A phenylalanine on a loop, close to a helix bearing a tyrosine and another phenylalanine, marked the binding site on the target, a pyridoxamine 5'-phosphate oxidase family protein from Eubacteriales. A 77-residue minibinder was edited stepwise against this site, and each variant was compared with the baseline, the best design up to that point. All structures and binding outcomes described here were computed, and none was measured in an assay.

Target sequence: MIEIDYDNTKIEFIQYLNNQNNIVLSTCSNNKVTSRTMCFVSDGFVLYLLTGKRSNKCKQIEKNENVSLCVENMQIEGKAKIIGSPMEDKNIEVSKIFRNKHKGYFERFAHFKVATFIEVKCDYLKQWKIANDKDYFYCIDVGKERATKHT

Starting binder: MLSDEQKLRLMEAMTRYYPKLDEDEQQEFLDMADELAEEGKPETISNMFAFFVEVLRASGLNDAAKELLSEYLKIAN

Folding the sequences together gives this model.
Amino acid sequence: MIEIDYDNTKIEFIQYLNNQNNIVLSTCSNNKVTSRTMCFVSDGFVLYLLTGKRSNKCKQIEKNENVSLCVENMQIEGKAKIIGSPMEDKNIEVSKIFRNKHKGYFERFAHFKVATFIEVKCDYLKQWKIANDKDYFYCIDVGKERATKHT
Amino acid sequence: MLSDEQKLRLMEAMTRYYPKLDEDEQQEFLDMADELAEEGKPETISNMFAFFVEVLRASGLNDAAKELLSEYLKIAN
Repeated sequence: MIEIDYDNTKIEFIQYLNNQNNIVLSTCSNNKVTSRTMCFVSDGFVLYLLTGKRSNKCKQIEKNENVSLCVENMQIEGKAKIIGSPMEDKNIEVSKIFRNKHKGYFERFAHFKVATFIEVKCDYLKQWKIANDKDYFYCIDVGKERATKHT
Repeated sequence: MLSDEQKLRLMEAMTRYYPKLDEDEQQEFLDMADELAEEGKPETISNMFAFFVEVLRASGLNDAAKELLSEYLKIAN
């Protein structure tokens, strides 16, 4: 394990997330885990997803904020919160980001009464990398602002 | 602008793809369909179809979304 530059690693992880359109969100309550692919956007290490507020995933998050996400070779642990309609004033900036990347889904769903954003604040991110015939991962601890490389 | 026959064919196409959605996605689609039907606009069916394509994309089912959109273009001219 080697400590590496946090700011450079953060930039690389954020760029990777910005290039992804979909992510698997895993939610848990009452000892039951469920997962599904969703479209998402990122703003730094905060992720936003758009769904129906009556969904089982939203009910699970309301009982247990702890979530896991996976996209390709990146794993994320974080805390989710239901933050309300894309049409609310407090969500204007999130809506701009989400609409820019997912225009079709946003324009056809965001104005419905059942629509809500899920906000995920990332705590830990891990990404597999293969370089020079070896496997390693980079890890980020967001709260400590610490990045590490593992072989 | 869609004829009754075109609307029926769009509904039949959506029915073939509906099982690809999970329970939350199916409920999301039904909730949106209820709100669109309350609006009562003549383009309700085409709006339901367009949203369905976007749900497939949002779920990562891009090939299915392309197939369904292709059917829309063929049916609606």

The binder's second helix lay along target residues R54 to K57 and F109 to V114. Its third helix faced target G104, Y105 and R108 and reached N22 and C39 on the target's strands.

The first step made E28→D + E35→Q in the second helix. Binder E28 had hydrogen-bonded to target Y105 and rested on F109, while binder E35 lay against target F112 and K113 and bonded to the K113 backbone. Predicted affinity increased, and both edits entered the baseline. The shorter D28 kept the F109 contact without the Y105 bond, and the neutral Q35 reproduced the glutamate's contacts. These contacts did not explain the gain, and neither edit could be credited alone.

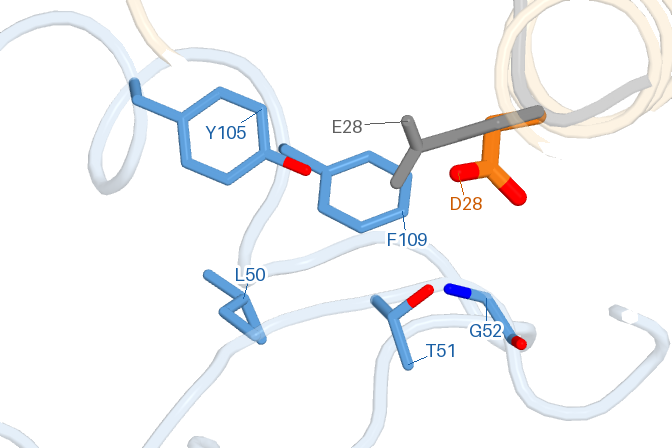
E28→D beside target G52, Y105 and F109, with the old side chain gray, the new one orange and target residues blue. The close-ups each come from a single predicted structure, whose polar contacts are dashed; the discussion ignores those that don't recur across predictions.

Next, G60→T replaced a glycine in the loop after the third helix that had only grazed target N22 and T37. Predicted affinity decreased. T60 found no stable contact, and binder A58 lost its backbone hydrogen bonds to target N22 and C39. Binder E54 gained a salt bridge with target R108 but lost its bond to the Y105 backbone. A side chain at position 60 probably disturbed the placement of the helix end.

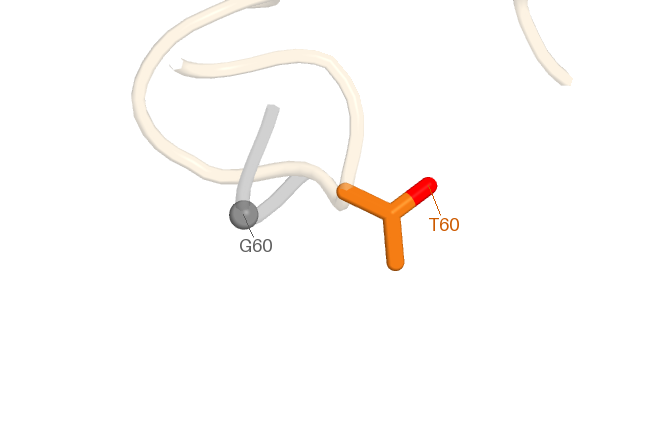
G60→T, with the old binder laid onto the new pose and no target residue close enough to be drawn.

D34→E lengthened an acidic residue of the second helix that had no lasting contact with the target. Predicted affinity was essentially unchanged, and the baseline stayed. E34 likewise made no stable contact, although binder F51 now touched target R108. The position probably lay too far out for an extra methylene to matter.

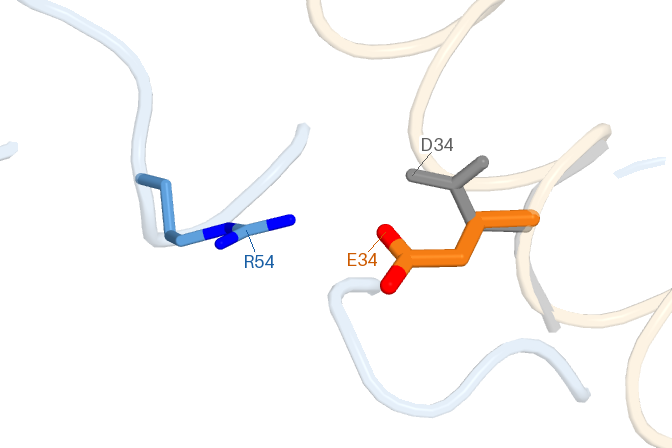
D34→E near target R54.

The following step combined D31→W + G60→L. Binder D31, in the second helix, had formed a salt bridge with target R54 and touched V114, while G60 brushed target N22 and T37. A large decrease in predicted affinity followed, and the complex could not be modelled reliably. Losing the charge pair and crowding the loop were both plausible causes, but the step did not separate them.

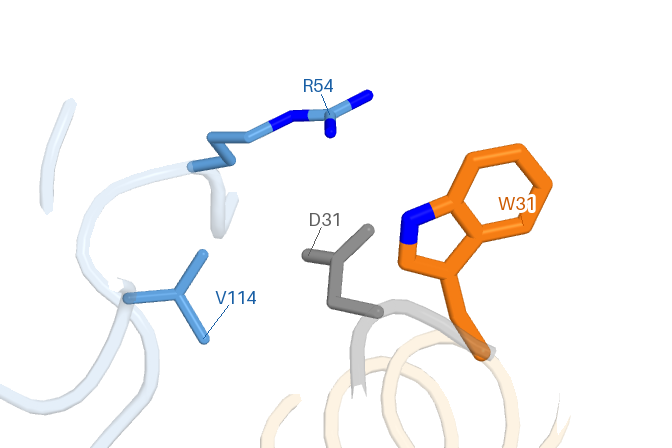
D31→W with target R54 and V114, the variant laid onto the earlier design's pose.

D24→W changed an aspartate early in the second helix. It had nestled against target S55, N56 and K57, bonding to the backbone of N56 and K57 and forming a salt bridge with K57. Predicted affinity decreased sharply, leaving no dependable binding mode. A small carboxylate can accept hydrogen bonds from backbone NH groups while pairing with a lysine, and the bulky indole presumably could do neither.

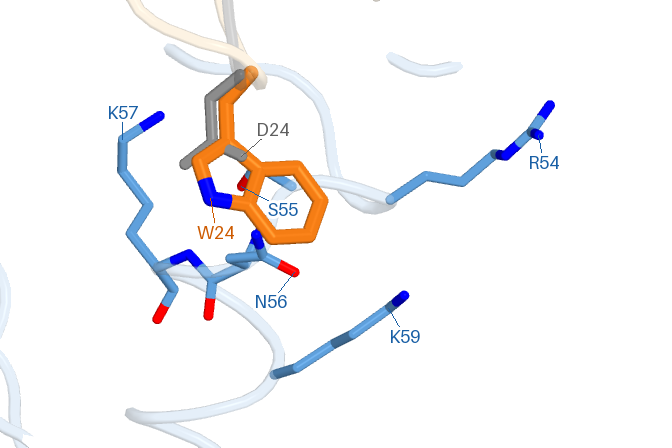
D24→W with target R54 to K57, the variant laid onto the earlier design's pose.

D24→Y put a tyrosine in place of the same aspartate, against target S55 to K57. The decrease in predicted affinity was again large, and the binder's placement was uncertain. Tyrosine's hydroxyl can hydrogen-bond, but it is normally uncharged and sits at the far end of a ring. Both results suggested that this polar niche favored a short, negative side chain.

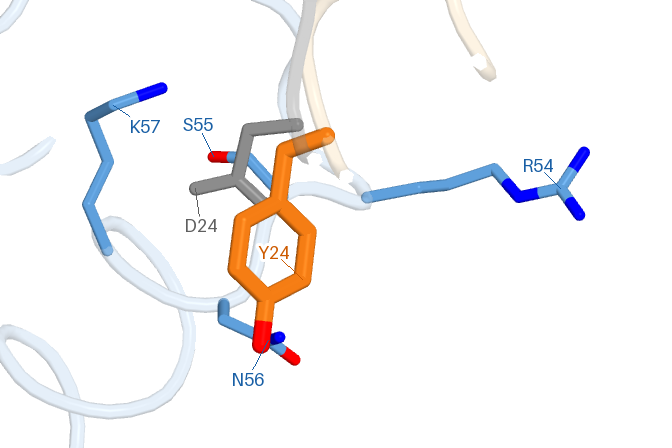
D24→Y with target R54 to K57, the variant laid onto the earlier design's pose.

Q27→R altered a second-helix glutamine that had only lightly touched target R54. This edit increased predicted affinity and was carried forward. R27 packed against R54 despite their shared positive charge. Elsewhere, binder F51 gained contact with target R108, and binder M32 lost a contact with target F109. Arginines can stack their flat guanidinium groups, and nearby binder D31 may have offset the repulsion, though this explanation remained tentative.

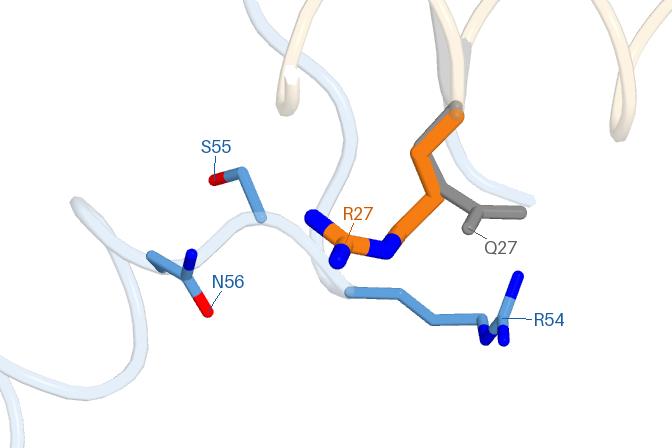
Q27→R beside target R54, S55 and N56.

Q35→W replaced the glutamine that lay on target F112 and K113 and bonded to the K113 backbone. Predicted affinity fell steeply, and no trustworthy complex emerged. Although a neighboring phenylalanine might seem to invite a ring, glutamate and glutamine had both fitted here. The loop probably required a slender side chain with a polar tip able to reach its backbone.

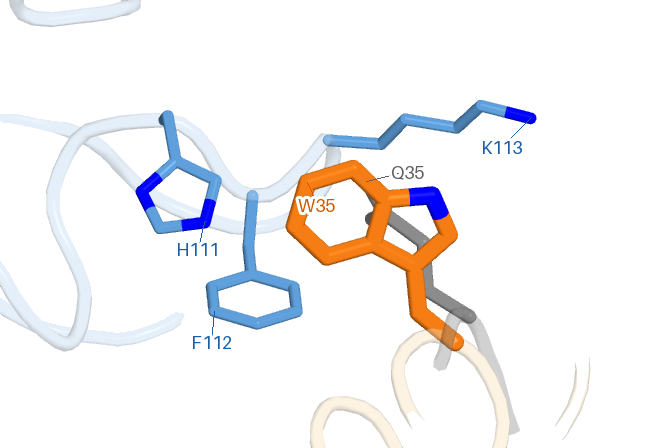
Q35→W with target H111, F112 and K113, the variant laid onto the earlier design's pose.

D28→N exchanged a carboxylate for an amide of similar size. In the current baseline, binder D28 bonded to the backbone of target G52 and packed against F109. The result was a large decrease in predicted affinity. N28 merely skimmed target T51, G52 and F109, and the backbone of binder R57 lost a hydrogen bond to target N22. Since glutamate and aspartate had each formed hydrogen bonds from this position, the charged acceptor was probably important.

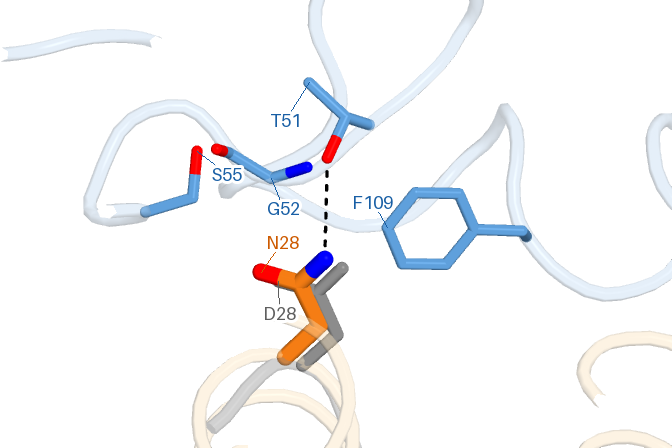
D28→N among target T51, G52, S55 and F109.

M32→I substituted a branched side chain for a second-helix methionine that rested on target F112. Predicted affinity increased greatly, and this variant became the baseline. I32 contacted both target F109 and F112. Compact and less flexible than methionine, isoleucine likely held a steadier nonpolar surface against the two rings.

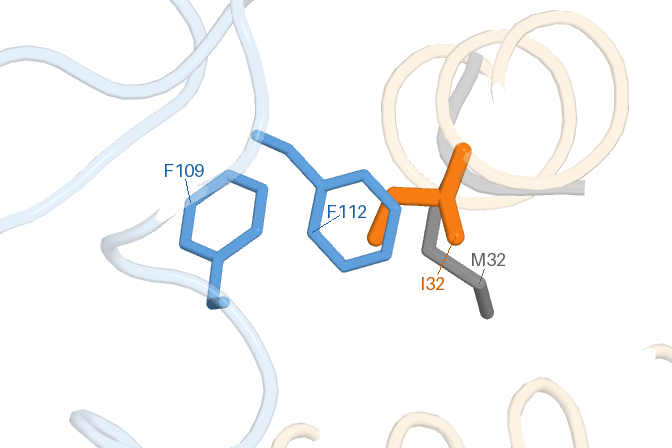
M32→I beside target F109 and F112.

The next step paired R16→E + A50→G. Binder R16, in the first helix, had no persistent target contact, whereas A50, in the third, packed against target R108. Together the edits decreased predicted affinity. E16 remained out of steady contact, and G50 scarcely reached R108. Removing the methyl group may have cost packing and helix stability, but an effect of the charge reversal could not be excluded.

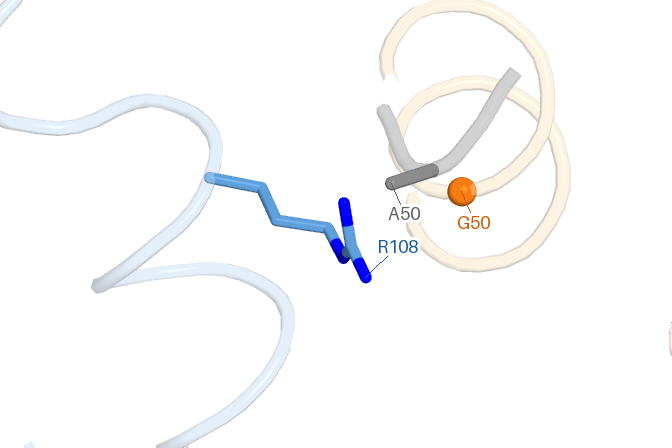
A50→G beside target R108.

G60→A added only a methyl group to the loop glycine that skirted target N22 and T37. Predicted affinity dropped markedly, and the model gave no convincing placement of the binder. Every substitution here had accompanied a decrease, without a simple trend in size. The loop may have needed a backbone conformation that glycine adopts far more readily than other residues.

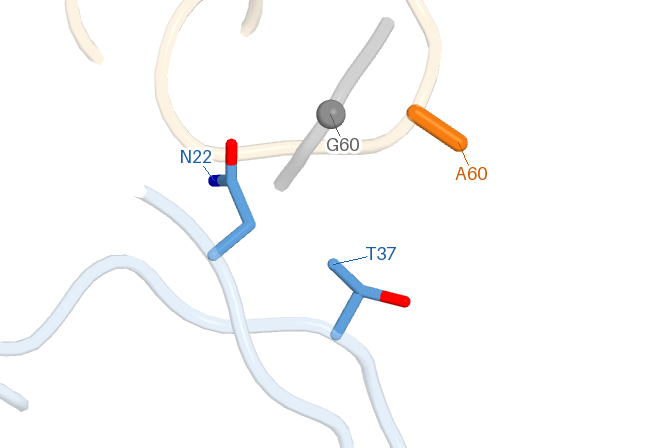
G60→A with target N22 and T37, the variant laid onto the earlier design's pose.

Y17→F + S59→A removed two hydroxyl groups. Binder Y17, in the first helix, had no stable target contact, and S59, at the end of the third, lightly touched target T37. Predicted affinity decreased substantially, with no reliable complex to inspect. Such sparse contacts did not explain the loss. Either hydroxyl may have supported the binder's own fold.

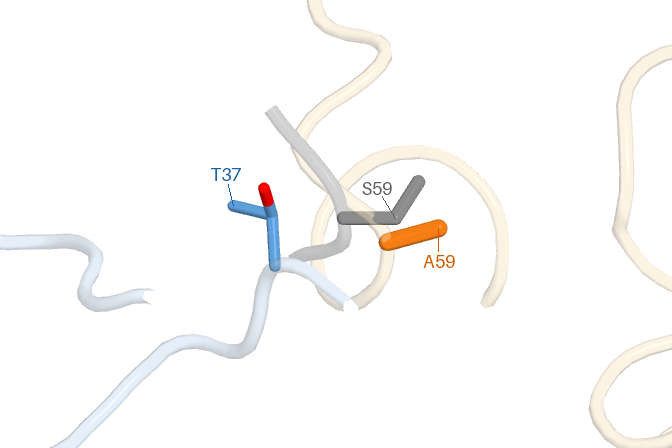
S59→A with target T37, the variant laid onto the earlier design's pose.

A58→M enlarged a third-helix alanine that sat against target C39 and Y105, its backbone bonded to N22 and to the C39 backbone. Predicted affinity showed a large decrease. M58 still touched C39 and Y105, but the backbone bonds disappeared, and binder D28 lost contact with target F109. The longer side chain probably held the helix away from the target's strands.

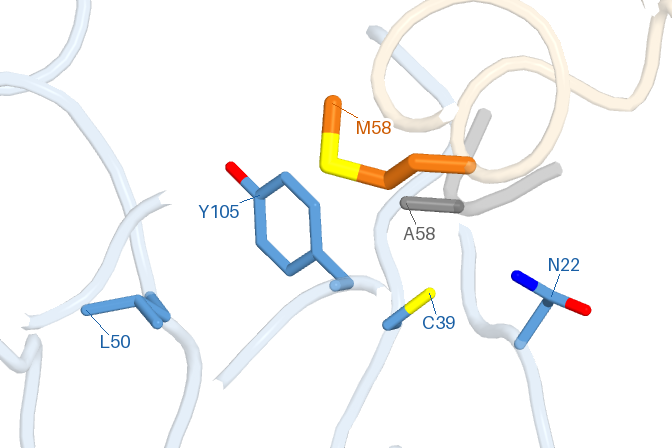
A58→M among target N22, C39, L50 and Y105.

I32→F placed a ring where isoleucine had spanned target F109 and F112. This strongly decreased predicted affinity. F32 touched only F112, and binder D31 lost contact with target V114. As with methionine, contact with F112 alone went with a poorer prediction, suggesting that a shape fitting both rings mattered more than hydrophobic bulk.

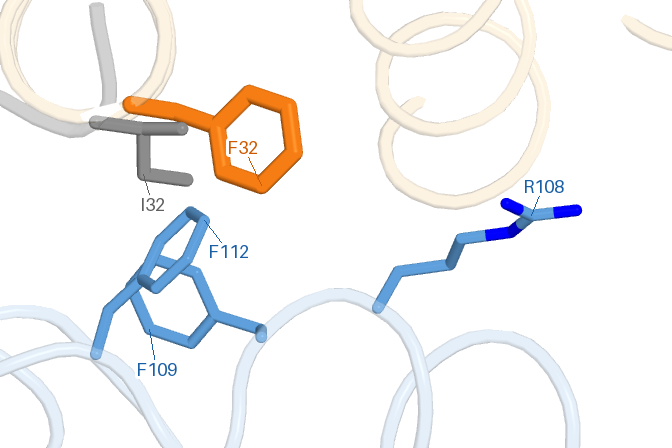
I32→F beside target R108, F109 and F112.

A58→R introduced a long, charged side chain at the alanine that touched target C39 and Y105 and made backbone bonds to N22 and C39. Predicted affinity decreased heavily, and the binding mode became uncertain. Taken with the methionine result, this pointed to a lack of room, perhaps compounded by partial burial of a charge.

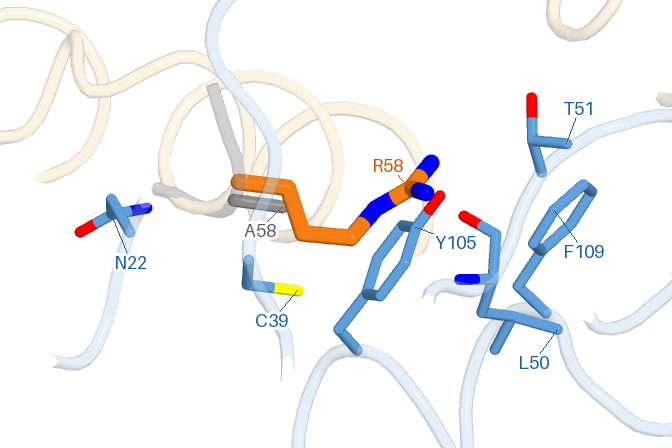
A58→R with target N22, C39, Y105 and F109, the variant laid onto the earlier design's pose.

The best design carried Q27→R + E28→D + M32→I + E35→Q. Its interface was modelled with confidence, and its predicted affinity was much higher than that of the starting binder.

Final binder: MLSDEQKLRLMEAMTRYYPKLDEDEQRDFLDIADQLAEEGKPETISNMFAFFVEVLRASGLNDAAKELLSEYLKIAN

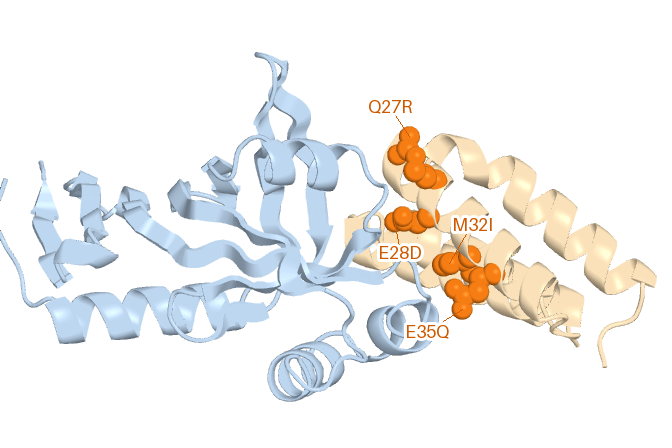
The final complex, with the target pale blue, the binder pale orange and side chains that differ from the start as orange spheres.

Overall, the predictions favored a binder that met the target's aromatic patch with compact nonpolar side chains and its polar edges with well-placed acids. Isoleucine was preferred at binder position 32, against target F109 and F112, with binder L36, F51 and V55 covering more of the patch. Aspartate suited position 24, at the target's N56–K57 backbone, and position 28, beside target G52 and F109. Binder R27 and D31 met target R54, although D31 was never edited alone. Position 35 favored a slender polar residue bonded to the target K113 backbone. Along the third helix, binder A50 and E54 lay against target R108, while alanine at 58 and glycine at 60 appeared to permit close backbone contact with target N22 and C39. The predictions argued against aromatic rings at binder positions 24, 32 and 35, a neutral amide at 28, long side chains at 58 and replacement of the glycine at 60.